# Fitting a minibinder to a DUF5680 protein

A lone tryptophan sits on a strand in the binding site of this DUF5680 domain-containing protein from Clostridia, in a surface that mixes hydrophobic residues with lysines and glutamates. All structures and outcomes below are computed, and none has been confirmed by experiment.

Target sequence: MLYEKGTSGCQNGRRWIPCFGRSGRPMPGMAGRKKNPAGRAPMISVMRKKIIFYMDTYLGGRLFTGEEAVWQKQEKAAVPIWSMNYSGRTLADSFDTGFLKEALGLVDEKKPFRGPALYRKGEYLYHCSSCGSLEWFQGQEEIYYGTVKIYECIFHGGAVA

Starting 87-residue minibinder: DDEDEDEDEEELDAEIIILIRIYQIVLQILINRADEFSDKEKKEVMEDIEEFAKELRELAKKAGSNFDEIFKKLEEMVEELRKKLKK

This is the structural model for those sequences.
């Protein structure tokens, strides 16, 4: 398994896996440092021969924007073949990273870019609305606690050629 | 009902979910583009996919039963890709 903490990349080399820690240490207290998260978001390479590789680069923490991209190595250059751009925010301290993770773990072959149309656990409700296919899509996801929206993210993307 | 084991399992689950998403996206893209690879590229992609399948099996051993269905689906995608890359 190849996880790397991002200190490299285009401008600042940050890769992310947002770990909204149980302590709530994402970006709120780090706003002055930069939009880049502190080393907790490693870049992931899924292909050992490096003909296909994946990148996720984002800025911010509680308010964030970023891009996932898949690249193919060709003779003399790596070219992008797919990407998804996203912008989102947590809106309340009741946001639970575990609940989001559960929702995203529910596979939808037709729309694999985020989670299911609906998933509820206790007071938490995940909702995702999207259209299109992997080649051309847009959508949004939201999380509610009771009747209060506590998280939202919009996304879009598709094939790159 | 919050225990230290639950905290460690949540961190592992986060990594698993991220990897699952990445694998799912990559596999589907490769399936969609399989006809675009040259014979040399197909061979190289097959080697990458075999390492990928090995990583998926190791990850499935670490994951809880909540992920069994997604790992089964990922294995099916690997098989579909193998077929497309061999012919």
């Amino acid at each position: 398994m190849l996880y790397e903490k991002g200190t490299s990349g285009c401008q600042n080399g940050r890769r992310w896996i947002p770990c909204f820690g149980r302590s709530g240490r994402p970006m709120p207290g780090m706003a002055g440092r930069k939009k880049n998260p502190a080393g907790r978001a490693p870049m992931i390479s899924v292909m050992r021969k490096k003909i296909i590789f994946y990148m996720d680069t984002y800025l911010g923490g509680r308010l964030f924007t970023g891009e996932e991209a898949v690249w193919q190595k060709q003779e003399k250059a790596a070219v992008p073949i797919w990407s998804m751009n996203y912008s989102g925010r947590t809106l309340a301290d009741s946001f639970d990273t575990g609940f989001l993770k559960e929702a995203l773990g529910l596979v939808d072959e037709k729309k694999p870019f985020r989670g299911p149309a609906l998933y509820r656990k206790g007071e938490y409700l995940y909702h995702c609305s999207s259209c299109g296919s992997l080649e051309w899509f847009q959508g949004q996801e939201e999380i509610y606690y009771g009747t209060v929206k506590i998280y939202e993210c919009i996304f879009h993307g598709g094939a790159v050629a | 009902d919050d225990e230290d084991e639950d905290e460690d399992e949540e961190e592992l689950d986060a990594e698993i979910i991220i990897l699952i998403r990445i694998y799912q996206i990559v596999l589907q893209i490769l399936i969609n583009r399989a006809d675009e690879f040259s014979d040399k590229e197909k061979k190289e992609v097959m080697e990458d996919i075999e390492e990928f399948a090995k990583e998926l099996r190791e990850l499935a051993k670490k994951a809880g039963s909540n992920f069994d269905e997604i790992f089964k689906k990922l294995e099916e995608m690997v098989e579909e890709l193998r077929k497309k890359l061999k012919k």

Swaps always refer to the binder, and each variant is built on, and compared with, the best design so far.

## 1. V26K+K73Q

V26 in helix 1 rests against target M47, while K73 in helix 3 grazes target V107 and E109. Predicted affinity decreases sharply. No reliable pose emerges, so the new contacts are unknown. A charge forced into a hydrophobic contact at position 26 is a plausible cause, though the two swaps cannot be separated.

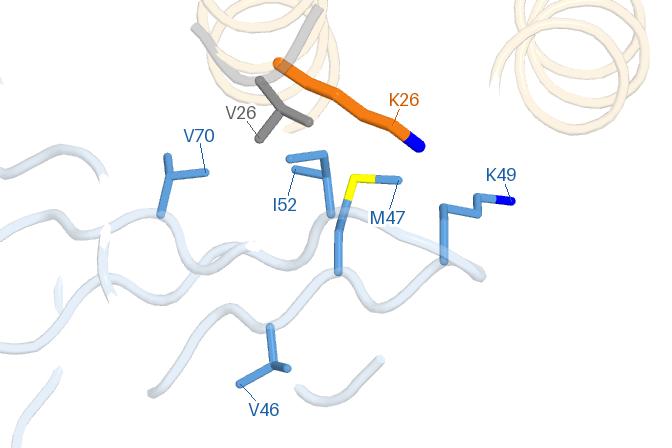
V26K near target M47, I52 and V70, with the old side chain gray, the new one orange and target residues blue. Dashes in these pictures mark polar contacts in a single prediction; a bond that most other predictions lack is treated as absent in the text.

## 2. D13I+D48S

D13 in helix 1 has no steady partner, and D48 in helix 2 lies against target K49. Computed binding goes down. I13 only brushes target W16, and S48 target I51, while the binder shifts and loses a hydrogen bond to target Q72. Removing an acid beside a lysine-rich loop may contribute.

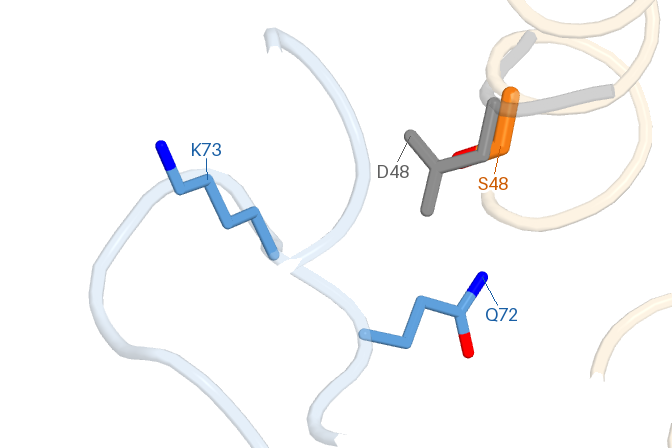
D48S near target Q72 and K73, with the old binder overlaid on the new pose.

## 3. E10K

E10 in helix 1 lightly touches target K101. Reversing its charge leaves predicted affinity about the same. K10 finds no lasting contact, suggesting that the original one matters little.

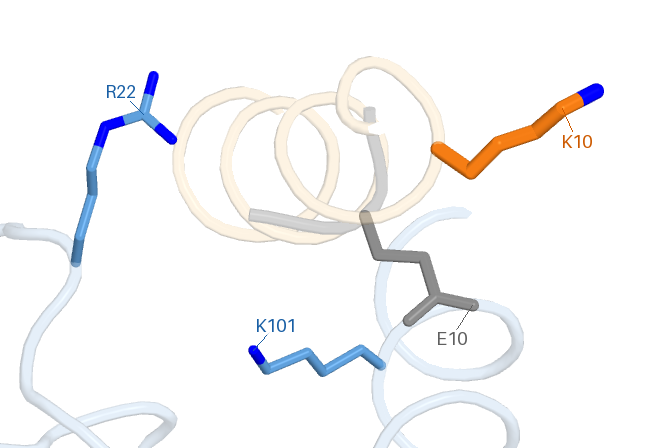
E10K with target R22 and K101.

## 4. E10M+I29R

E10 skims target K101, whereas I29, further along helix 1, nestles among target V70, I81, W82 and L134. The pair is predicted to weaken binding. M10 grazes target G98. R29 touches target I81 and hydrogen-bonds to its backbone but loses the other three partners, probably a poor trade in such a nonpolar patch.

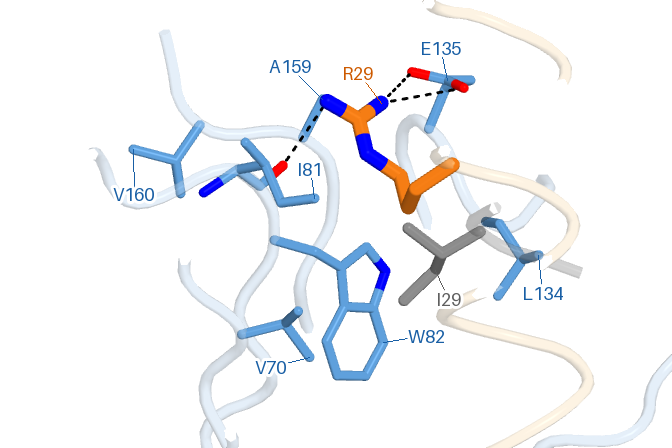
I29R with target V70, I81, W82 and L134.

## 5. I18E

I18 in helix 1 makes no consistent contact. With glutamate there, predicted affinity increases, and the swap is kept. The pose shifts, but E18 merely brushes target P18, so its contacts do not explain the gain.

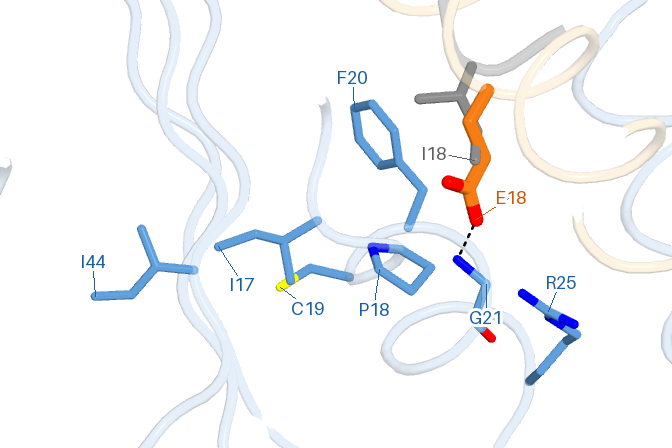
I18E with target P18, C19 and R25.

## 6. E11M

E11, early in helix 1, has no regular partner on the target. Computed binding holds steady, and the swap is dropped. M11 is equally unengaged, so its hydrophobic side chain presumably has nothing to cover.

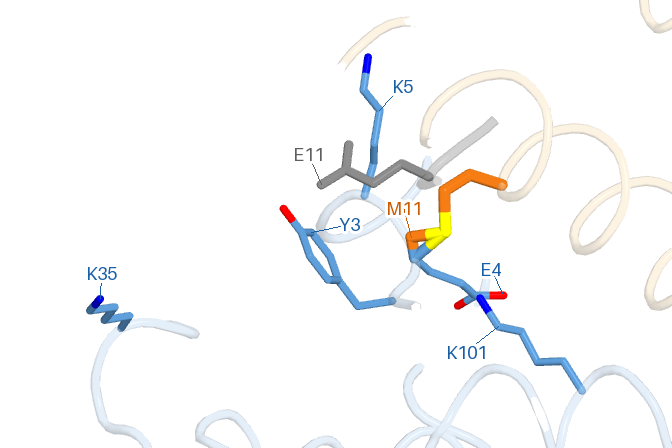
E11M with target Y3, K35 and K101.

## 7. A14L+E36R

A14 sits against target K101, and E36, at the end of helix 1, has no stable contact. These swaps are predicted to strengthen binding, and both carry forward. L14 still meets target K101, now joined by binder E18, while R36 remains free. Leucine may cover the lysine's hydrocarbon stem better than alanine, though neither swap is tested alone.

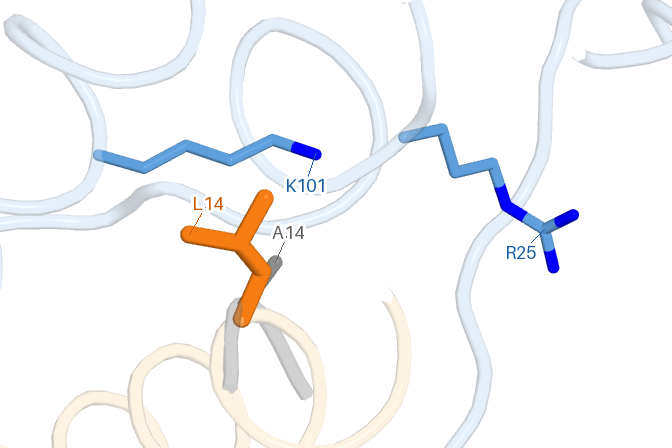
A14L with target R25 and K101.

## 8. I25H+I29L

Both helix 1 isoleucines lean on target W82, with I29 also reaching target V70, I81 and L134. Predicted affinity decreases. H25 leaves the tryptophan and hydrogen-bonds to the backbone of target P112 and F113, while L29 loses target L134. The new polar bonds apparently fail to repay the lost hydrophobic fit.

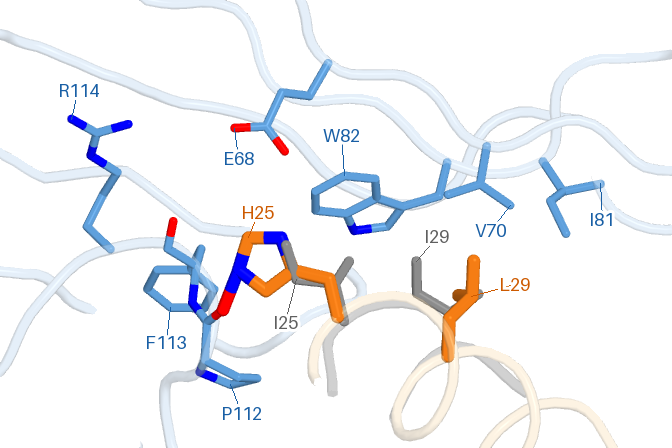
I25H+I29L with target V70, I81, W82, P112 and F113.

## 9. Y23F

Y23 in helix 1 lacks a steady contact. Removing its hydroxyl makes little difference to computed binding, and tyrosine stays. F23 finds no partner either, which likely explains the indifference.

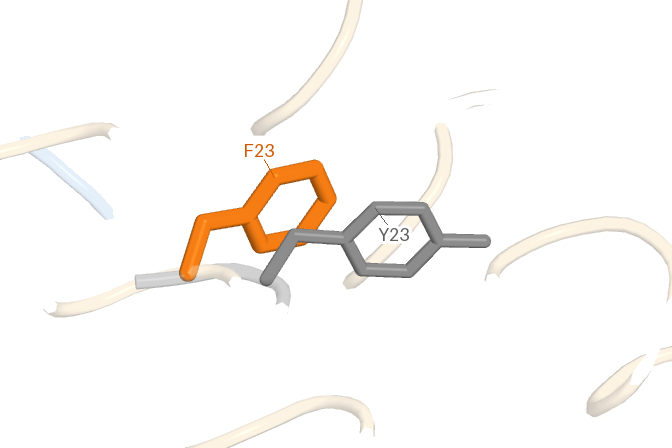
Y23F, with no target residue close enough to draw.

## 10. E47D+F52D

In helix 2, E47 forms a salt bridge with target K50, while F52 no longer holds its starting contact with target M47. Computed binding goes down. D47 keeps the bridge and D52 adds one to target K49, but binder D48 loses its hydrogen bond to the backbone of target I52. The rearrangement may cost more than the added charge pair supplies.

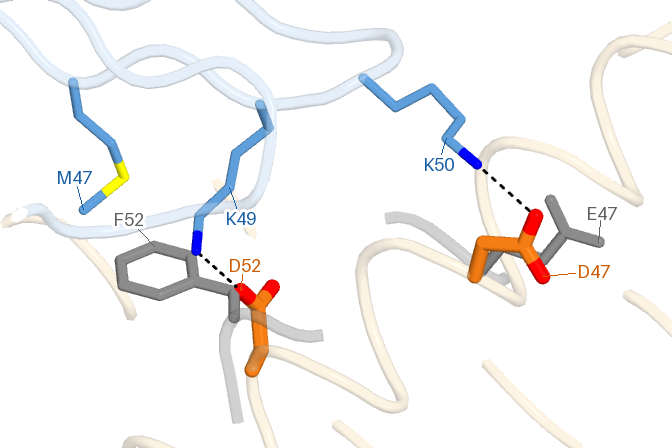
E47D+F52D with target M47, K49 and K50.

## 11. E7D+I20A

Neither E7 nor I20 in helix 1 consistently reaches the target. Predicted affinity is essentially unchanged, and neither swap is retained. The shorter side chains also lack partners, so the interface probably depends little on them.

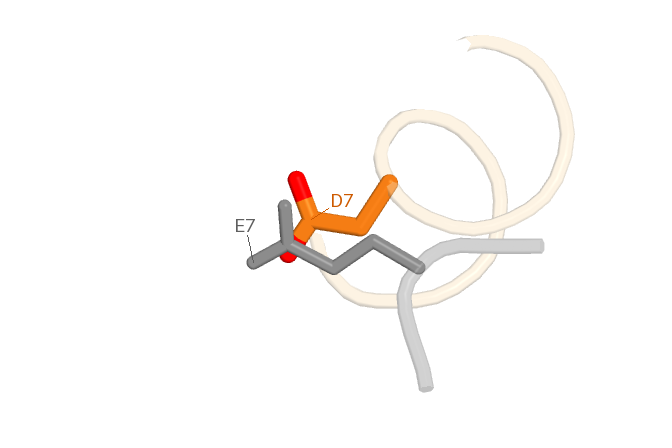
E7D, with the old binder overlaid on the new pose and no target residue near enough to draw.

## 12. R36H

R36, acquired in variant 7, has no lasting contact. Histidine leaves computed binding level, so arginine remains. H36 is also unengaged, suggesting that this position has no particular need for arginine.

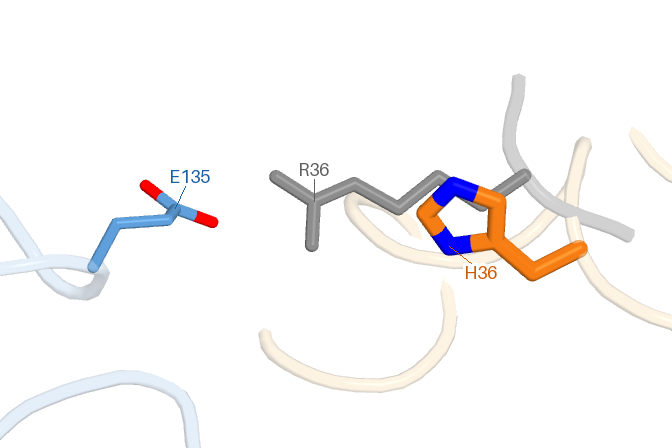
R36H with target E135.

## 13. I25L+F52Q

I25 rests on target W82, and F52 has no steady partner. Computed binding goes up, making this the best design so far. L25 keeps target W82 and adds target P112, while Q52 settles against target M47 and K49. Leucine's different branching may span the two rings better, and neutral glutamine may suit a partly polar surface. Either or both could be responsible.

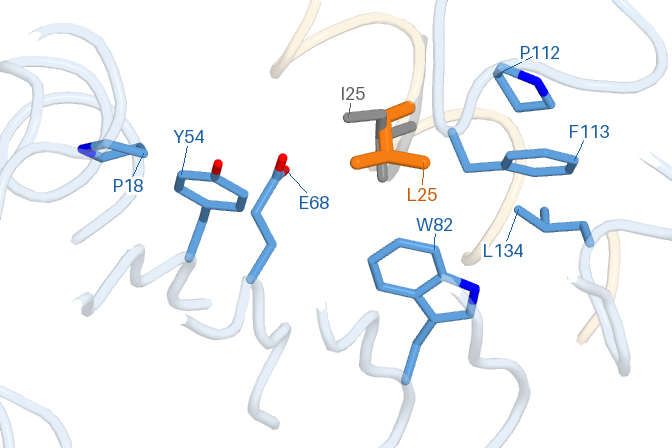
I25L with target Y54, W82, P112 and F113.

## 14. I70R

I70 in helix 3 makes no regular contact. Predicted affinity stays about where it was, and the swap is set aside. R70 hydrogen-bonds to the backbone of target G105, but helix 2 loses contacts with target K49, K50 and I51. Gains and losses may cancel.

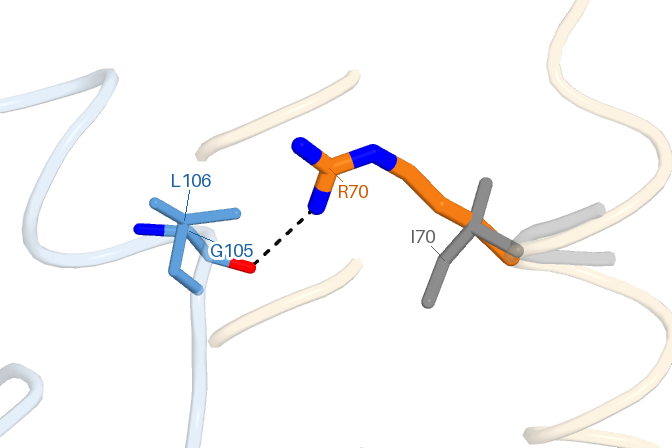
I70R with target G105 and L106.

## 15. I17Y+Y23L

In helix 1, I17 now lies against target E102, and Y23 remains free. Computed binding shows no clear change, so neither swap is kept. Y17 extends its reach to target G105 and L106, while L23 finds no partner. Binder E47 and D48 lose contacts with the target's lysine loop, perhaps offsetting the additions.

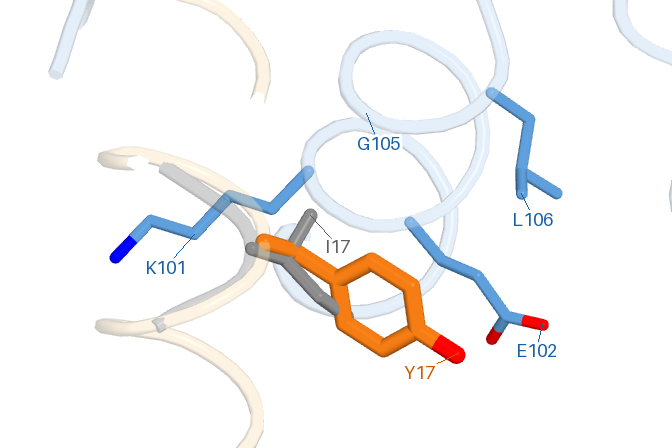
I17Y near target E102, G105 and L106, with the old binder overlaid on the new pose.

## The resulting design

The best design overall carries A14L+I18E+I25L+E36R+F52Q. Its predicted affinity is far higher than that of the start, and its interface is modelled with confidence.

Final sequence: DDEDEDEDEEELDLEIIELIRIYQLVLQILINRADRFSDKEKKEVMEDIEEQAKELRELAKKAGSNFDEIFKKLEEMVEELRKKLKK

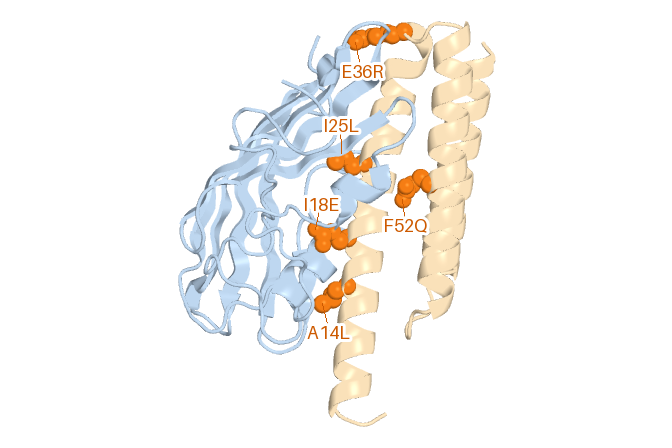
The final complex, with the target pale blue, the binder pale orange and changed side chains as orange spheres.

The predictions favor aliphatic side chains along binder helix 1: leucine at 25 against target W82 and P112, isoleucine at 29 in the adjoining hydrophobic patch, and I22 and V26 on target M47. Near target K101, they favor leucine at 14 and glutamate at 18, which forms a salt bridge with that lysine in the final model. Binder R21, never varied, pairs with target E68.

On helix 2, the favored design meets target K49 and K50 with acids at 47, 48, 51 and 55 and a neutral glutamine at 52, with binder D48 also hydrogen-bonding to the target backbone.

The predictions argue against charged or polar residues at binder positions 25, 26 and 29, and against disturbing D48, although this evidence comes from paired swaps. An extra hydrogen bond or salt bridge is no guarantee of stronger predicted binding when it displaces existing contacts.